Target sequence, a response regulator receiver domain-containing protein from Cryptosporangium: MTDGGGATGRSRRVLIVEDQPDLAALFTLQLQALGWRVDQVGTEAEAIQIAATEPPDAIIIDTLIPAADGQPLIDRLRAELAGRPCRLIISTIYEPSDFAGVDVDAVLTLPHHRAALEYALLAS

Starting antibody Fv: VH: EVQLVQSGAEVKKPGESLKISCKGSGYTFTNYDIGWVRQMPGKGLEWMGIIFLGVSETRYSPSFQGQVTISADKSISTAYLQWSSLKASDTAMYYCARIKKGILVLEFWGQGTLVTVSS VL: DIVMTQSPDSLAVSLGERATINCKSSQSITYGYGKSSYLAWYQQKPGQPPKLLIYWGSTRASGVPDRFSGSGSGTDFTLTISSLQAEDVAVYYCQQAYDLNPTFGQGTKVEIK

In silico complex, binder last:
């Protein structure tokens, strides 16, 4: 069930990249409570495909770890979005500073608290 | 190189309107958000509100909701704070600040605009 | 509102000595498995706008000297100036960034003894 009524009167779409179904379900409920339409994919490859074919207004990525260089995925997603406005957000069990070298719009620590999630979706 | 330059000091009477400005330079203006802070003479810092430039939304401190209007003109890289009817208690220094990426923290500050409202 | 309370209100410290400023929040502003602390510290020198010193509880902002450090978690936070310099005379403010309504502590004035 999609809850309409974003800030401008149209629902915004968020794509969750999360391979754990229980977490994806939790994130979906949290985002729906903030008025977002939510889609979910389990892999980075699927996220790239969606960015190319049905670009969302935000992508929350819960598949990156500090030991791996996340910048290539971010670069690929931005390329597929082709200049369309879309916030790229990392969701992580690590500290936000562990991703300081990755060019994303926000880094959120798990479990999400509501205000931090809302800020990440609004902030430039 | 990042700069926030605010409009000059104002001396006003109660009941008058006022719009002060904050011009950002040295960066892409719409890539960052702008917050406003009040400092009454001899007092501490008070959060007033924020404009989220990417989505063109505002959020106000409960203490300032309905008391001021925050806006922006993206074409000239300028944020505004305005009153429709000033009160003597609005006498204060007003700062704009650019918000840091990822956390609601005020990274770069304007020089301040002193507003004096007196009978 | 999350109330931020600083102590002391003012502090006099000899040059080269340690200055310690405390900040207490009315609820926890540390959250998640990463234990992220939604806390910033600002310095305001006389006649100047505030300047960001510390964010995320302990991360120094660019250009901030190593003598400034932030620590603490939950509801209790500390700004430490390890060796006070003359240019550190200022009022220091903590600020929570936990929600969309940031709030500041009342400020702590630091002077040279």
């Amino acid at each position: 069930m999609t809850d309409g009524g974003g800030a401008t009167g149209r629902s915004r779409r968020v794509l969750i990249v999360e391979d754990q179904p229980d977490l994806a379900a939790l994130f979906t409920l949290q985002l729906q409570a903030l008025g977002w339409r939510v889609d979910q994919v389990g892999t980075e490859a699927e996220a790239i495909q969606i960015a190319a074919t049905e670009p969302p207004d935000a992508i929350i990525i819960d598949t990156l770890i500090p030991a791996a260089d996340g910048q290539p995925l971010i670069d690929r997603l931005r390329a597929e979005l082709a200049g369309r406005p879309c916030r790229l957000i990392i969701s992580t069990i690590y500290e936000p500073s562990d991703f300081a070298g990755v060019d994303v719009d926000a880094v959120l620590t798990l479990p999400h608290h509501r205000a931090a999630l809302e800020y990440a979706l609004l902030a430039s | 190189e990042v700069q926030l330059v605010q409009s000059g000091a104002e001396v006003k009477k109660p009941g008058e309107s006022l719009k002060i400005s904050c011009k950002g330079s040295g960066y892409t203006f719409t890539n960052y958000d702008i917050g406003w802070v009040r400092q009454m003479p001899g007092k501490g810092l008070e959060w007033m509100g924020i404009i989220f430039l990417g989505v063109s939304e505002t959020r106000y401190s409960p203490s300032f909701q309905g008391q001021v209007t925050i806006s922006a003109d993206k074409s000239i890289s300028t944020a505004y704070l305005q009153w429709s009817s000033l009160k003597a208690s609005d006498t204060a220094m007003y700062y704009c600040a650019r918000i840091k990426k990822g956390i609601l923290v005020l990274e770069f500050w304007g020089q301040g605009t002193l507003v004096t409202v007196s009978s | 509102d999350i109330v931020m309370t600083q102590s002391p209100d003012s502090l006099a410290v000899s040059l080269g000595e340690r200055a310690t400023i405390n900040c207490k929040s009315s609820q926890s502003i540390t959250y998640g498995y990463g234990k992220s602390s939604y806390l910033a510290w600002y310095q305001q020198k006389p006649g100047q706008p505030p300047k960001l010193l510390i964010y995320w509880g302990s991360t120094r902002a660019s250009g901030v000297p190593d003598r400034f450090s932030g620590s603490g978690s939950g509801t209790d936070f500390t700004l430490t100036i390890s060796s006070l310099q003359a240019e550190d005379v200022a009022v220091y403010y903590c600020q929570q960034a936990y929600d969309l309504n940031p709030t500041f502590g009342q400020g702590t004035k630091v002077e040279i003894k």

Antibody residues are marked HC (heavy chain) or LC (light chain) and numbered sequentially along each chain; unmarked residues belong to the target. All structures and outcomes here are model predictions, and none comes from an experiment.

The site lies toward the target's C-terminus. Initially, HC F52, HC L104 and LC L100 surround the helical residue Y119, HC R59 forms a salt bridge with E118, and HC D33 hydrogen-bonds to the terminal S124. LC CDR1 lies against I93 and the loop through P111, H112 and H113. Each candidate is compared with the baseline, the best design up to that point.

## Candidate 1

Changing I to P at HC position 103 improves predicted binding. Both side chains only graze Y119, but neighboring HC G102 gains a backbone hydrogen bond to it, while LC Y33 loses one to L110. Proline may hold HC CDR3 in a more suitable shape. This becomes the baseline.

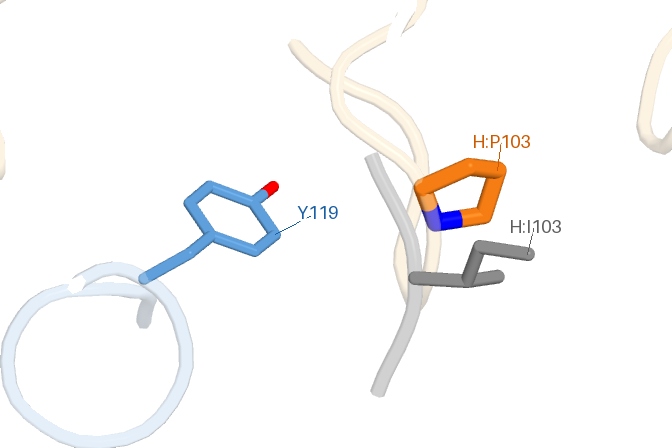
I to P at HC position 103 near Y119, with the old side chain gray, the new one orange and target residues blue. Throughout, dashed lines are the polar contacts of just the one model drawn; a bond that most other predictions lack is treated as absent in the text.

## Candidate 2

With F to Y at HC position 52, predicted binding is essentially unchanged. Either ring rests against Y119, L122 and A123, and the added hydroxyl finds no partner on the target. The baseline keeps phenylalanine.

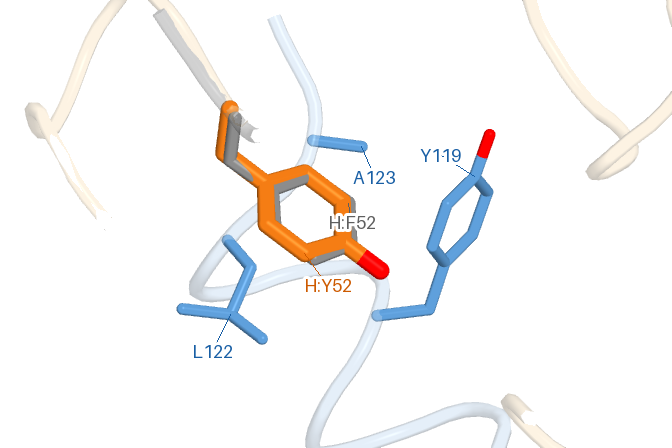
F to Y at HC position 52, with Y119, L122 and A123.

## Candidate 3

G to W at LC position 34 makes no appreciable difference to predicted binding. Glycine scarcely reaches E95, whereas tryptophan contacts Y94, E95 and T109 and hydrogen-bonds to the backbone of I93 and Y94. However, LC Y33 loses its packing on I93 and L110, and LC Y31 its bond to P111. Gains and losses may cancel, and the change is dropped.

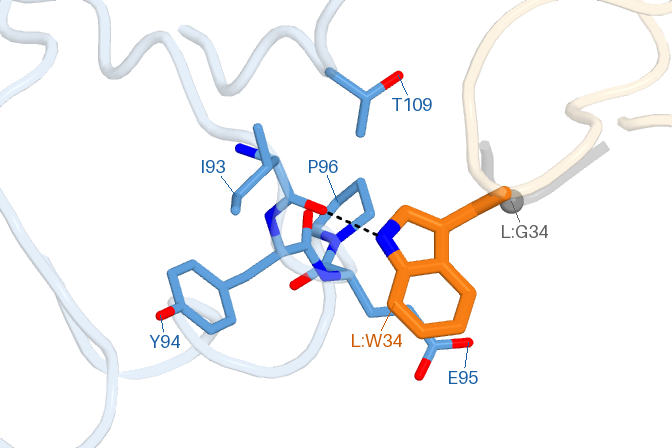
G to W at LC position 34, with I93 through P96 and T109.

## Candidate 4

This candidate combines Y to F at HC position 32, F to W at HC position 52 and L to H at LC position 100. Predicted binding is sharply reduced, and no reliable complex emerges. Tryptophan could crowd the surface around Y119, or polar histidine could be a poor substitute for leucine against E118 and Y119. The effects cannot be separated, and the baseline stands.

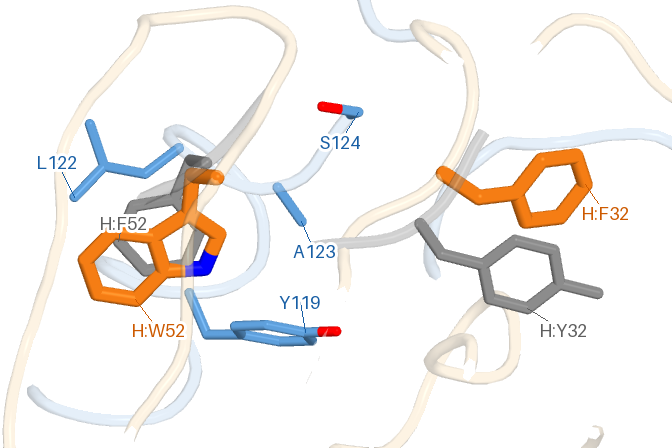
F to W at HC position 52 and Y to F at HC position 32, with Y119, L122, A123 and S124.

## Candidate 5

With V to M at HC position 55, the antibody is predicted to bind more tightly. Methionine preserves valine's backbone hydrogen bond to R12 and contact with L122, and adds packing against R12 and R87. Its longer, flexible side chain probably reaches the nonpolar stems of these arginines. The change is carried forward.

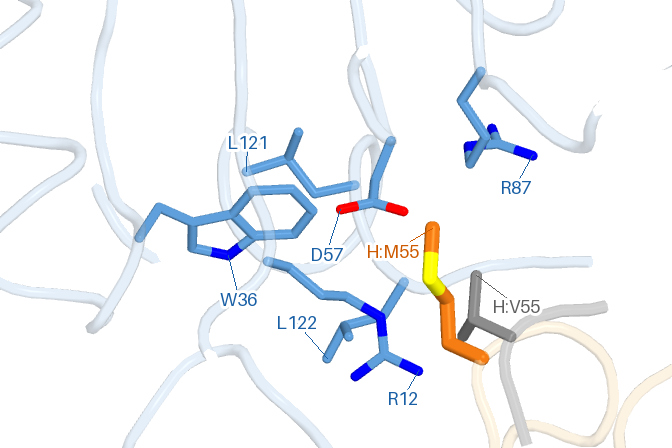
V to M at HC position 55, with R12, R87 and L122.

## Candidate 6

M to R at HC position 55, L to P at HC position 104 and S in place of Y at LC position 33 together greatly reduce predicted binding. The antibody cannot be placed with confidence. Arginine would bring positive charge near R12 and R87, while the other changes could weaken packing on Y119 and on I93 and T109. None is retained.

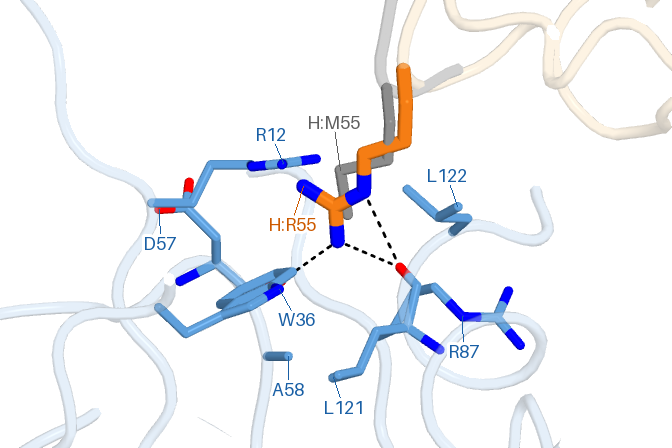
M to R at HC position 55, with R12, R87 and L122.

## Candidate 7

The changes are D to E at HC position 33, G to T at LC position 32 and L to T at LC position 100. The candidate is predicted to bind much more weakly, and its placement is uncertain. Longer glutamate might disturb the bonds to S124, and threonine offers Y119 less nonpolar surface than leucine does. LC G32 has only marginal contact with T109. The baseline stays.

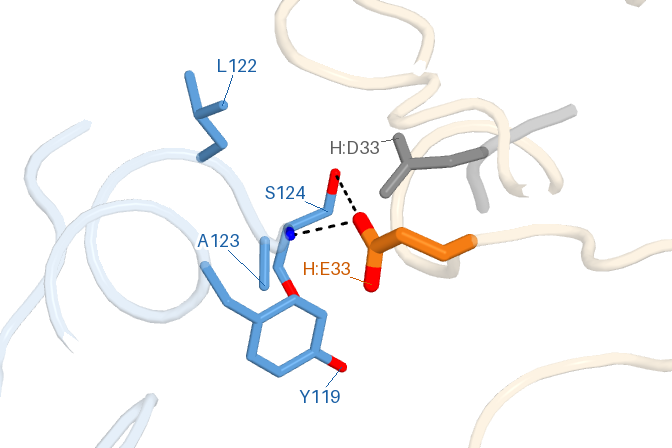
D to E at HC position 33, with Y119, L122, A123 and S124.

## Candidate 8

D to P at HC position 33 reduces predicted binding substantially. Proline touches A123 but gives up aspartate's hydrogen bonds to S124. HC M55 also loses its bond to R12 and its packing on R87. In this setting, new contacts from HC I99 and HC K100 to Y119 apparently fail to compensate. The baseline keeps aspartate.

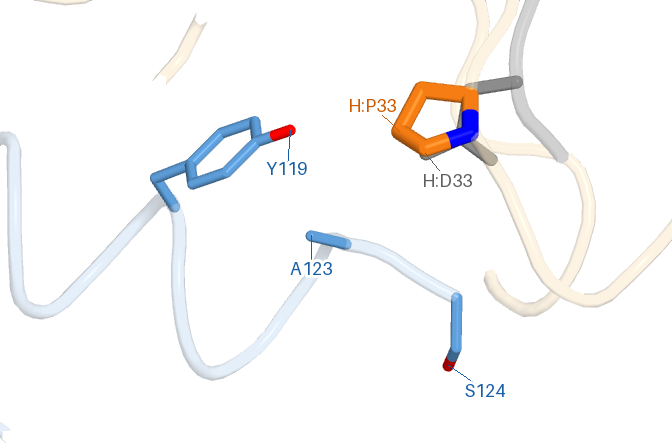
D to P at HC position 33, with Y119, A123 and S124.

## Candidate 9

After G to P at HC position 54, predicted binding is strongly reduced, with no dependable pose. The glycine backbone hydrogen-bonds to S124 in the baseline. Proline lacks an amide hydrogen and restricts backbone angles, so it may distort this part of HC CDR2. The change is discarded.

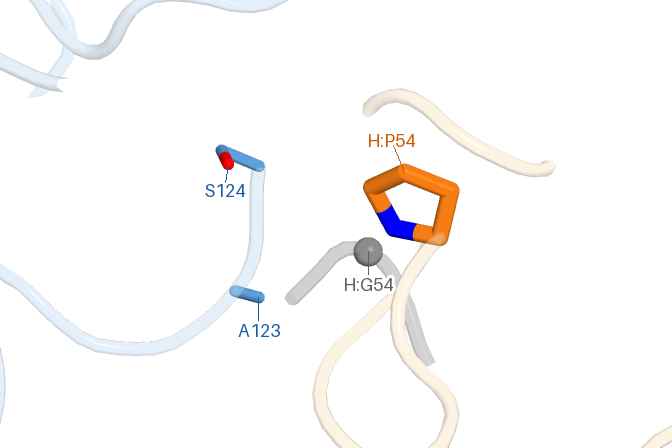
G to P at HC position 54, with A123 and S124.

## Candidate 10

Combining D to E at HC position 33, M to T at HC position 55 and L to I at HC position 104 gives much weaker predicted binding. The modelled complex is again unreliable. Threonine probably lacks methionine's reach toward R12 and R87, and the other changes alter side chains facing S124 and Y119. No single cause can be assigned, and the baseline is kept.

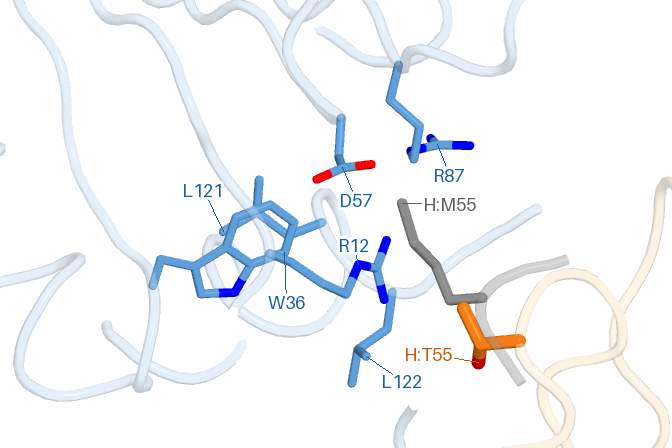
M to T at HC position 55, with R12, R87 and L122.

## Candidate 11

K to S at HC position 100 leaves predicted binding about the same. Neither residue makes more than glancing contact with Y119, suggesting that this side chain contributes little, although HC M55 gains contact with W36. Lysine stays.

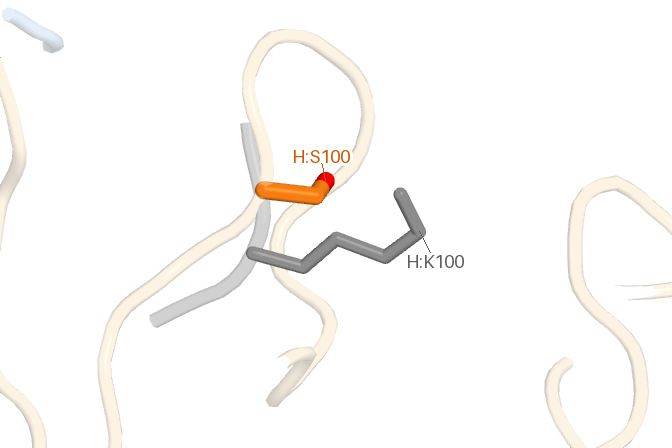
K to S at HC position 100, with no target residue close enough to draw.

## Candidate 12

Here D to P at HC position 33 accompanies G to Q at HC position 102 and G to Y at LC position 34. Predicted binding is greatly improved.

LC Y34 lies along Y94, E95 and P96 and hydrogen-bonds to the backbone of I93 and E95, where glycine made little contact. HC Q102 trades glycine's bond to Y119 for packing on A106 and a hydrogen bond to the V107 backbone. HC P33 rests on A123 and S124 without aspartate's bonds, while HC L53 gains a backbone bond to S124.

Because proline alone is unfavorable in candidate 8, the gain presumably depends on one or both glycine replacements, whose side chains can both pack and bond to exposed backbone. All three changes enter the baseline.

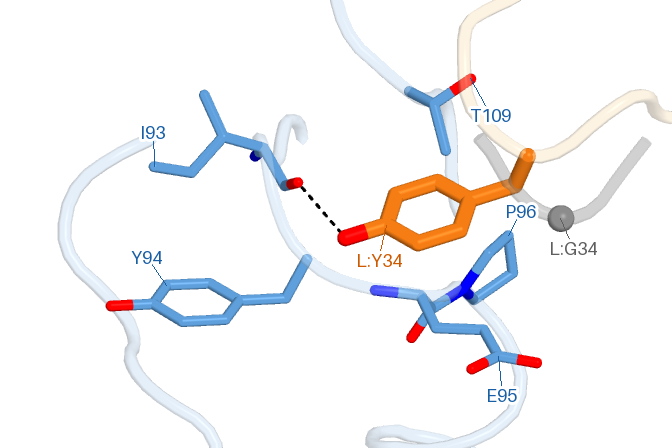
G to Y at LC position 34, with I93 through P96 and T109.

## Candidate 13

With F to N at HC position 52, K to F at HC position 100 and Y to G at LC position 34, the antibody is predicted to bind far more weakly. No trustworthy pose is obtained. Aromatic rings are removed from both the Y119 and Y94 patches, a plausible cause, though the change at HC K100, whose backbone bonds to Y119, may contribute. The baseline holds.

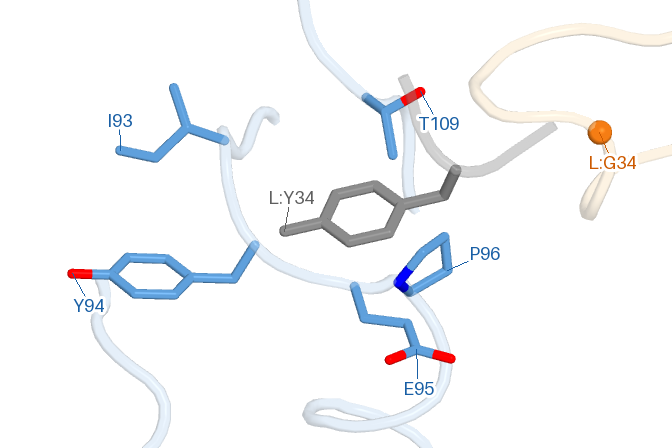
Y to G at LC position 34, laid onto the baseline pose, with I93 through P96 and T109.

## Candidate 14

N to D at HC position 31, G to S at HC position 54 and E to I at HC position 57 markedly reduce predicted binding. The pose shifts, and none of the new residues keeps a stable target contact. The HC E57 salt bridge to R12 disappears, as do HC M55's bond to R12 and packing on L122 and LC Y31's bond to P111. Losing the charge pair may matter, but it is not tested alone. The changes are dropped.

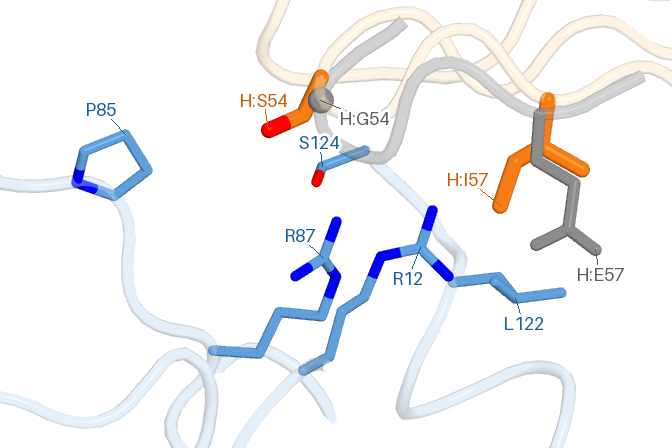
E to I at HC position 57 and G to S at HC position 54, with R12, R87, L122 and S124.

## Final design and target preferences

The best design overall is candidate 12: VH: EVQLVQSGAEVKKPGESLKISCKGSGYTFTNYPIGWVRQMPGKGLEWMGIIFLGMSETRYSPSFQGQVTISADKSISTAYLQWSSLKASDTAMYYCARIKKQPLVLEFWGQGTLVTVSS VL: DIVMTQSPDSLAVSLGERATINCKSSQSITYGYYKSSYLAWYQQKPGQPPKLLIYWGSTRASGVPDRFSGSGSGTDFTLTISSLQAEDVAVYYCQQAYDLNPTFGQGTKVEIK

It carries HC P33, M55, Q102 and P103 and LC Y34. Its modelled interface is confident, and it is predicted to bind much more tightly than the starting antibody.

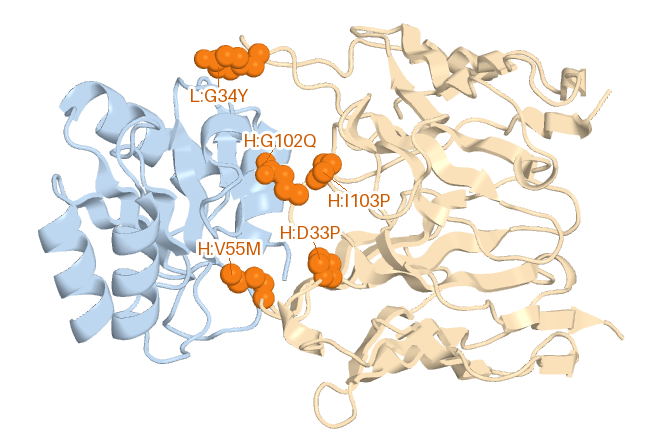
The final complex, with the target pale blue, the antibody pale orange and side chains that differ from the start as orange spheres.

The predictions favor an aromatic ring, F or Y, at HC 52 against Y119, L122 and A123, with leucines at HC 104 and LC 100 flanking Y119. Methionine at HC 55 and proline at HC 103 each help as single changes. LC Y34 and HC Q102, supported only in combination with HC P33, add packing and bonds to the target backbone around I93 and V107. The favored model also places LC Y31 and LC Y98 against H113, and pairs HC E57 with R12, HC R59 with E118 and HC K101 with D105.

The predictions argue against proline at HC 54, and against proline at HC 33 on its own. Less directly, since the evidence comes from combined changes, they disfavor making the residues around Y119 smaller or more polar, placing positive charge at HC 55, and removing the acidic partner of R12.